Substitutions in a minibinder against the biofilm protein TabA

Target, TabA from the Klebsiella/Raoultella group: MLIASLDNVSEDIKPLTEILNHPDLALSALINTPPGKYSVQGQEWFYIVSEGETKPGTGHYPEFHQRYGDIQLVISGTETIYFRTTPPDAEEYRTPPAATDLYFLEHSPTNGSVVLNQGEFIVFYPGEIHKPMCHTAGRANSVKKLVVKFPYPRQE

Starting binder, 87 residues: QKLNKVDLEPFVFQSDGDLYFPFRYNGEPFVIPADEIDFLDGKPIDFYEDENGNIVMVYSDGSTKTFTKEEFEEKLEEVVEEILKKQ

A model of the two together, with the target as the first chain:
């Protein structure tokens, strides 16, 4: 996983830099983009703009993906994302999917967190467990966010 | 003629712009996206349990639909069983 800001994107994430430089993903464009799922001509990645209220950390399950990585970026508001630094175990990888490429884990404790403000993002690769849309400092937040789904062939 | 196999969890959450309902089916934990629940009509954006224990579904146009918890769980059971046949 990688944590960064649009104001300071490291060249270490060069494969993702081309995605983040797409004009549809400029922050000024995202502010005016309605919630929805968007495909991009000639690209294997796609993106989702959503709006919602954060929930208490006890109010939902951690998740992971097996085919796509996520770039999760806050367009407006404040979001806390909890995460786990260890990969899913063999039992967790056998969890039935809740939807295409989405696996929820009822009994998966997290051991880290990040607070994201406008223009800040985190990258989760396949198998990286995360619990997004959590309250910051115990307070509900109205959040507009971007999720980029990019194919990631590294699967073990 | 079964009693409800579905026990709805007291919360709902959003992942990747979609709303998800956690529940137990025959004691096992499951999560279903709102888009796979055809009896909801339209695209719900939230739900809450009112003071009478009813499920109030909230839609993007500001409208609501109300179900008794039992009614919602019965309808959800039918949807889940249909989905499980396809797997």

The site on TabA combined an aromatic and aliphatic patch (Y61, A98, L102, F104), neighbouring loop residues G59 and H60, and the charges of K55, E63, E106 and K149. The starting binder covered the patch with F11, F13, Y20, P22 and V31. Its S15 hydrogen-bonded to target E63, while its D16, R24 and D46 formed salt bridges with target K149, E106 and K55, respectively.

All structures and binding effects were computed, and none was measured. Each variant carried binder substitutions made on the parent, the best design up to that point.

With F to Q at position 13, predicted affinity fell. F13 had rested against target H60, Y61 and F104, and the variant could not be placed reliably. Losing the ring may have removed packing that this parent needed.

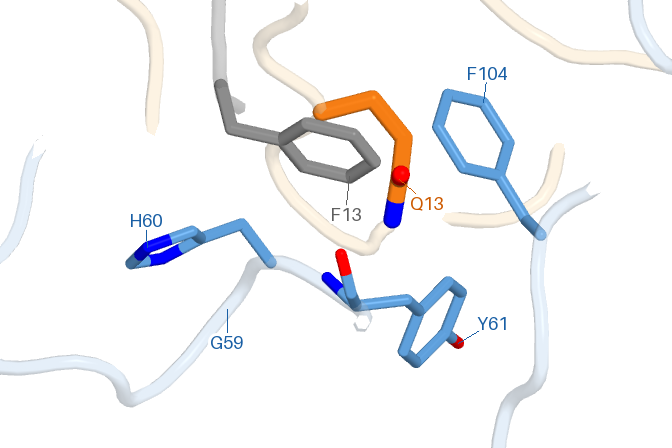
F to Q at position 13 near target H60, Y61 and F104, with the old side chain gray, the new one orange and target residues blue. Each close-up shows one of several predicted models, with close polar atoms joined by dashes; the description keeps to bonds found in a majority of the models.

F to W at position 13 with D to P at position 46 was predicted to diminish binding. No dependable complex emerged. The larger ring may have crowded target Y61 and F104, while proline removed the charge paired with target K55 and could have distorted a binder strand.

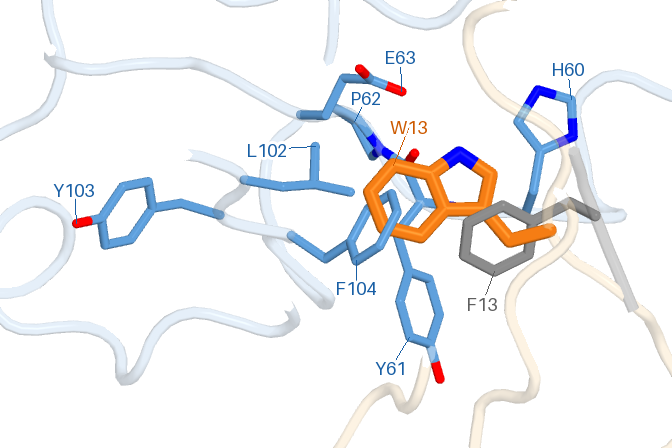
F to W at position 13, laid onto the parent's pose beside target H60, Y61 and F104.

A variant combining F to P at position 13, Y to F at position 20 and P to A at position 22 was expected to be a weaker binder. The original residues all touched the target's hydrophobic patch, and the new binding mode was uncertain. Proline lacks the backbone NH used in strand pairing, making position 13 a plausible but unisolated cause.

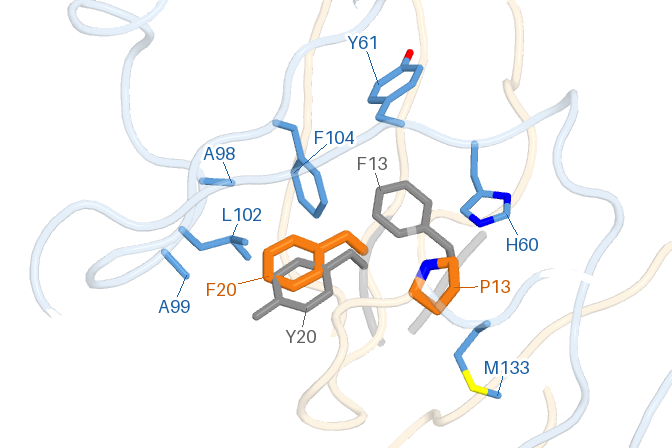
Y to F at position 20 and F to P at position 13, with target Y61, L102 and F104.

V to P at position 12, Y to F at position 20 and P to L at position 29 together raised predicted affinity. F20 kept the contacts with target L102 and F104 and added A99, nonpolar surroundings that may suit a ring without a hydroxyl. L29 lay against target Y61 and E106, where proline had only grazed E106. P12 brushed target K55, whereas valine had made no lasting contact, and binder F11 left target G59 and Y61. Credit could not be divided, and all three substitutions passed into the new parent.

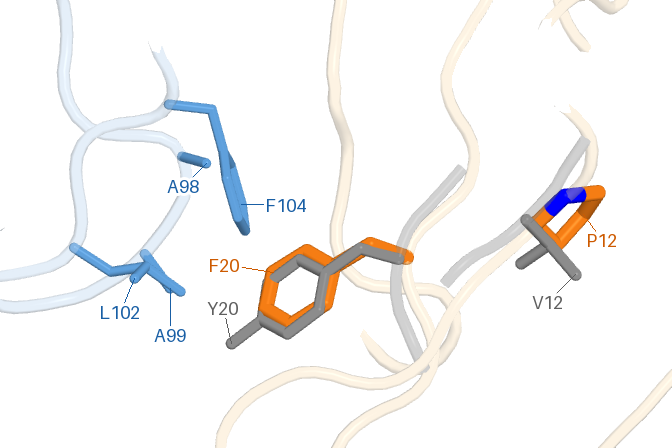
Y to F at position 20 and V to P at position 12, with target A98, A99, L102 and F104.

Predicted affinity fell sharply with D to R at position 16 and F to T at position 20. The complex was poorly defined. Arginine presumably replaced attraction to target K149 with repulsion, and threonine offered much less surface to target A99, L102 and F104.

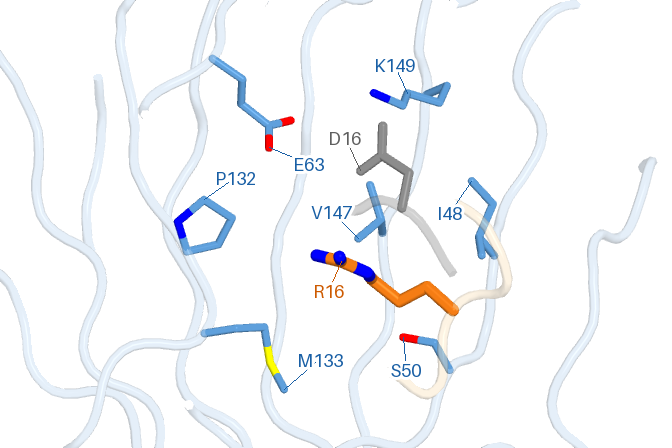
D to R at position 16, laid onto the parent's pose near target I48, E63 and K149.

D to Y at both positions 16 and 18 was predicted to diminish binding greatly. The aspartates had paired with target K149 and K37, respectively. Neutral tyrosines could not preserve those salt bridges, which may explain why no convincing placement was found.

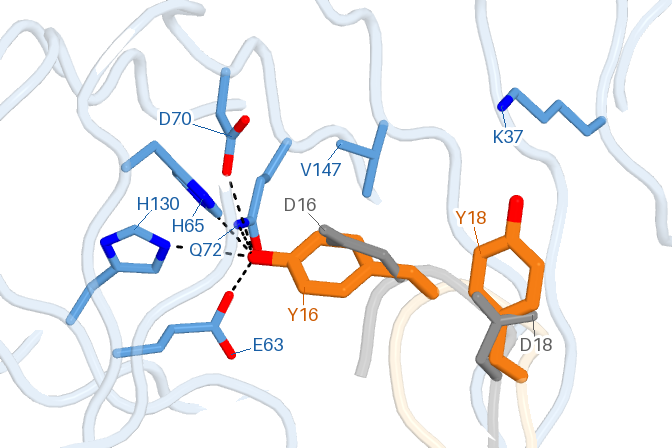
D to Y at positions 16 and 18, with target K37, E63 and D70.

With R to W at position 24 and V to Y at position 31, the variant was expected to be a much weaker binder. Its position on TabA was unresolved. Tryptophan removed the charge facing target E106, and tyrosine may have been too bulky where valine had met target F104.

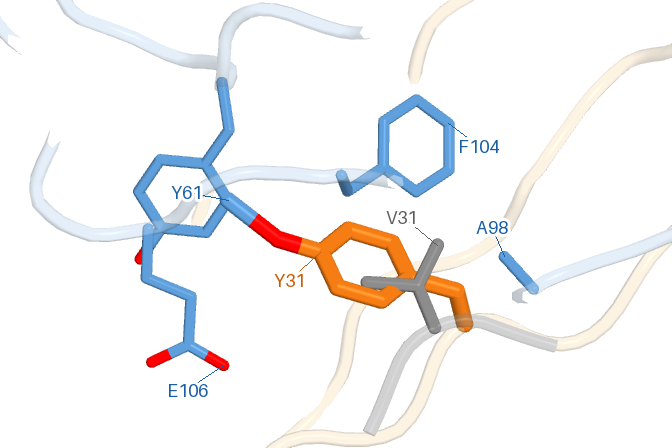
V to Y at position 31, with target Y61, A98 and F104.

F to Q at position 13, repeated on the current parent, was predicted to boost binding. Glutamine gave up contact with target K55 but stayed against H60, Y61 and F104 and hydrogen-bonded to the Y61 backbone, which a phenyl ring cannot do. Binder E9 also gained contact with target Y61, and binder F11 with target K55 and P56. The reversal from the earlier attempt suggested that the substitutions at 12, 20 and 29 had provided a setting in which the amide was useful. This variant became the parent.

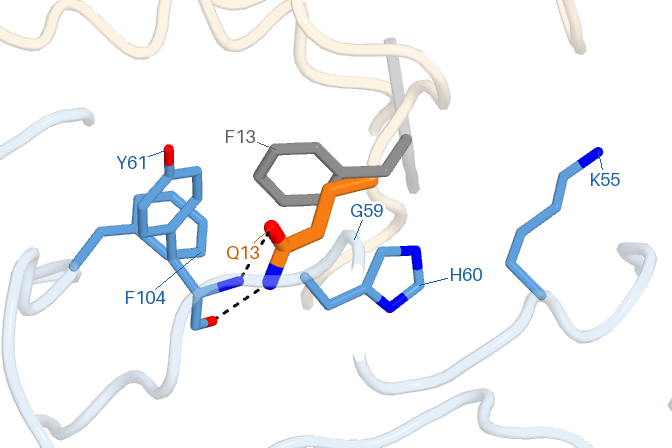
F to Q at position 13, with target K55, H60, Y61 and F104.

Q to Y at position 13 with P to F at position 22 made predicted affinity fall steeply. Y13 hydrogen-bonded to target E63 but lost both the packing and the backbone bond at target Y61. F22 kept proline's contact with target Y61 and added F104, while binder S15 lost F104. The extra aromatic surface apparently did not repay these losses.

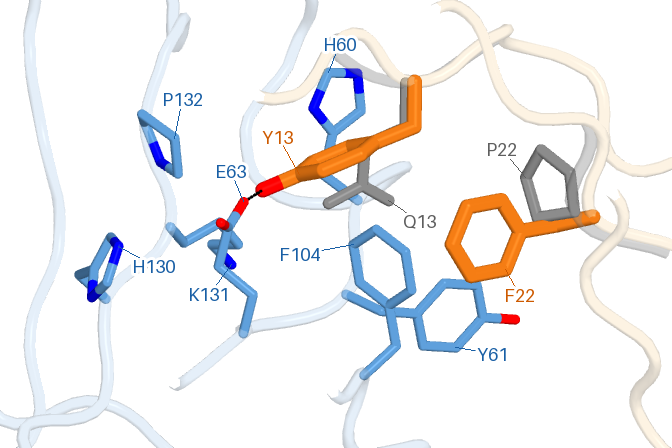
Q to Y at position 13 and P to F at position 22, with target Y61, E63 and F104.

F to L at position 11 with R to M at position 24 was expected to give a far weaker binder. No trustworthy pose remained. The ring against target K55 and P56 was gone, and so, again, was the positive partner of target E106. This hinted that R24 mattered, although it was never changed alone.

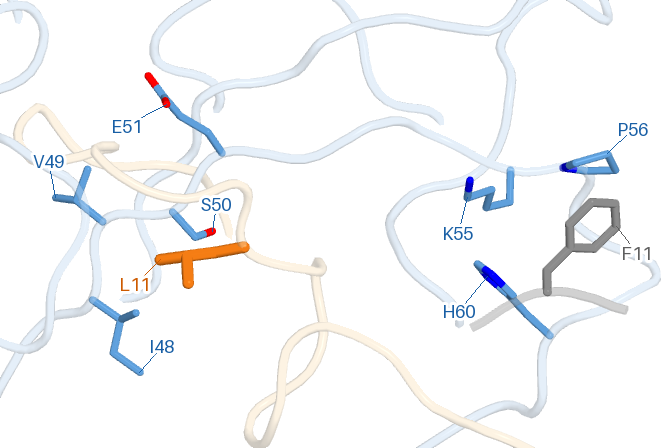
F to L at position 11, laid onto the parent's pose near target K55, P56 and H60.

After F to V at position 11 alone, predicted affinity fell. Phenylalanine had leaned on target K55 and P56, whereas valine only skimmed G59 and H60, probably too little to compensate. Binder R24 also lost its packing against target E106.

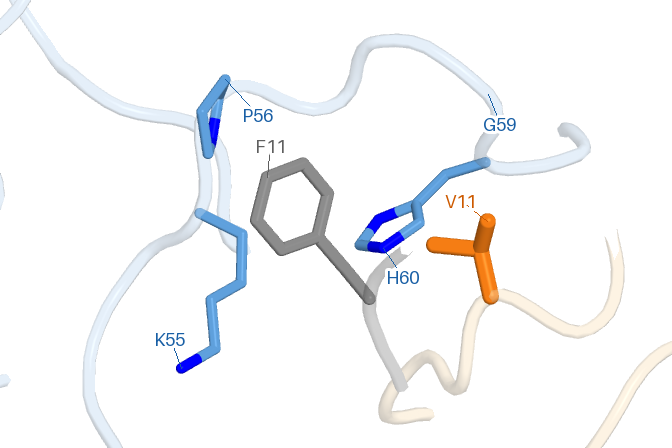
F to V at position 11, with target K55, P56, G59 and H60.

F to Y at position 11 with F to I at position 47 was predicted to diminish binding. Y11 retained target K55 and P56 and added G59, while position 47 lost only a glancing contact with K55. The contacts did not readily explain the decline.

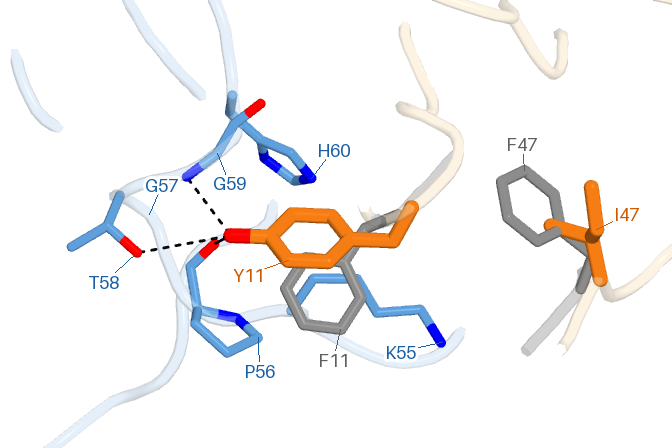
F to Y at position 11 and F to I at position 47, with target K55, P56 and G59.

L to Y at position 29 brought a large fall in predicted affinity. Tyrosine met target Y61 and E106 as leucine had, but binder E9 lost its hydrogen bond and packing with Y61, and binder F11 left target K55. The larger, stiffer side chain may have disturbed the surrounding fit.

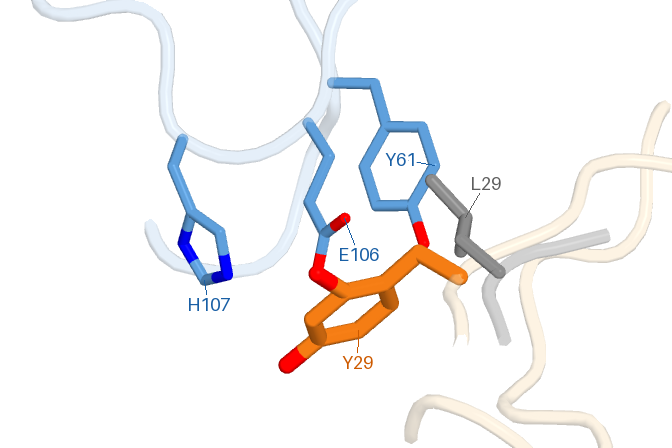
L to Y at position 29, with target Y61, E106 and H107.

Q to Y at position 13 with G to N at position 17 was predicted to diminish binding severely. The variant had no well-defined bound arrangement. Tyrosine again removed the amide bonded to the target Y61 backbone, and asparagine may have strained the loop where glycine had lightly touched target I48 and S50.

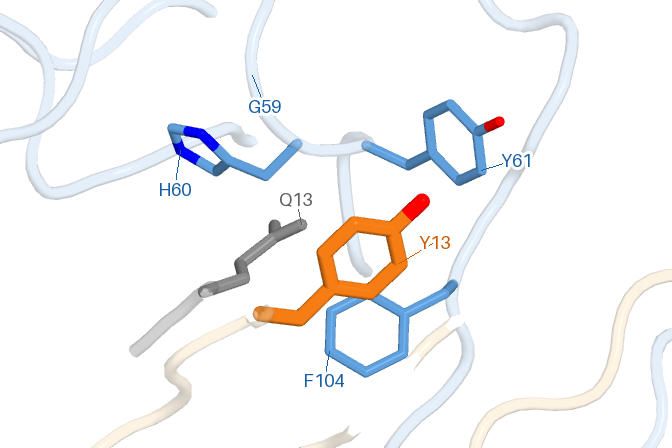
Q to Y at position 13, with target G59, H60, Y61 and F104.

With F to V at position 11 and F to L at position 21, predicted affinity rose greatly. V11 sat against target G59 rather than K55 and P56. Binder Q13 gained a hydrogen bond to the target G59 backbone and binder D16 settled against target I48 and V147, although binder E9 lost target Y61 and the P12 backbone lost its bond to target H60. Neither residue at position 21 made steady contact with TabA. Because V11 alone had lowered predicted affinity on the same parent, L21 made the difference in its presence, perhaps by repacking the binder and reseating its strands. Both substitutions were kept.

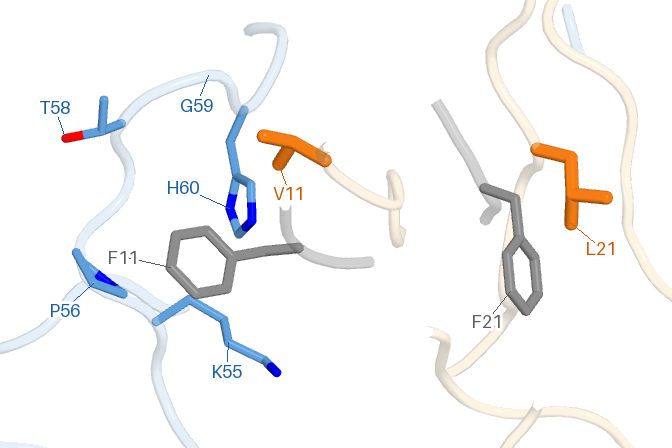
F to V at position 11 and F to L at position 21, with target K55, P56 and G59.

That variant was the best overall and was expected to be a much stronger binder than the start, with a confidently predicted interface. It carried V11, P12, Q13, F20, L21 and L29.

Final binder: QKLNKVDLEPVPQQSDGDLFLPFRYNGELFVIPADEIDFLDGKPIDFYEDENGNIVMVYSDGSTKTFTKEEFEEKLEEVVEEILKKQ

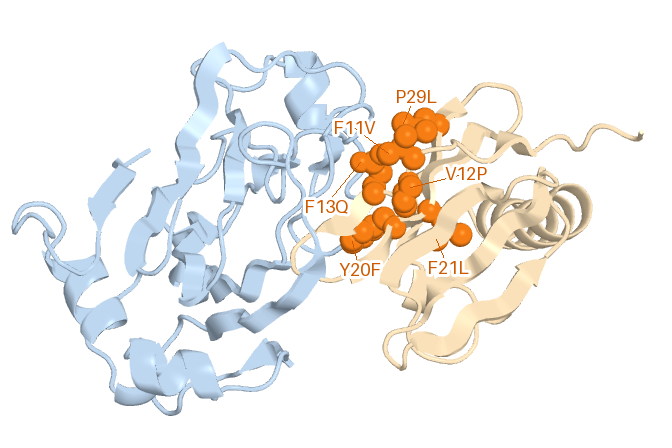
The whole final complex, with TabA pale blue, the binder pale orange and side chains that differ from the start as orange spheres.

The predictions favored nonpolar cover for target Y61, A98, A99, L102 and F104, supplied by a phenyl ring at binder position 20 and the smaller P22, L29, V31 and P33. With that cover in place, they favored an amide at position 13, able to bond to the target backbone at G59 and Y61. The best design also kept a hydroxyl at 15 for target E63, acids at 16 and 46 for target K149 and K55, and arginine at 24 for target E106. Valine at 11 was favored only alongside leucine at 21.

The predictions disfavored tyrosine at 29. They also disfavored variants that removed salt-bridging charges, put proline, tyrosine or tryptophan at 13, or added aromatic bulk at 22 or 31, although those changes were only tried in combinations. Positions 11 and 13 showed that a substitution disfavored in one setting could be favored once other binder residues had changed.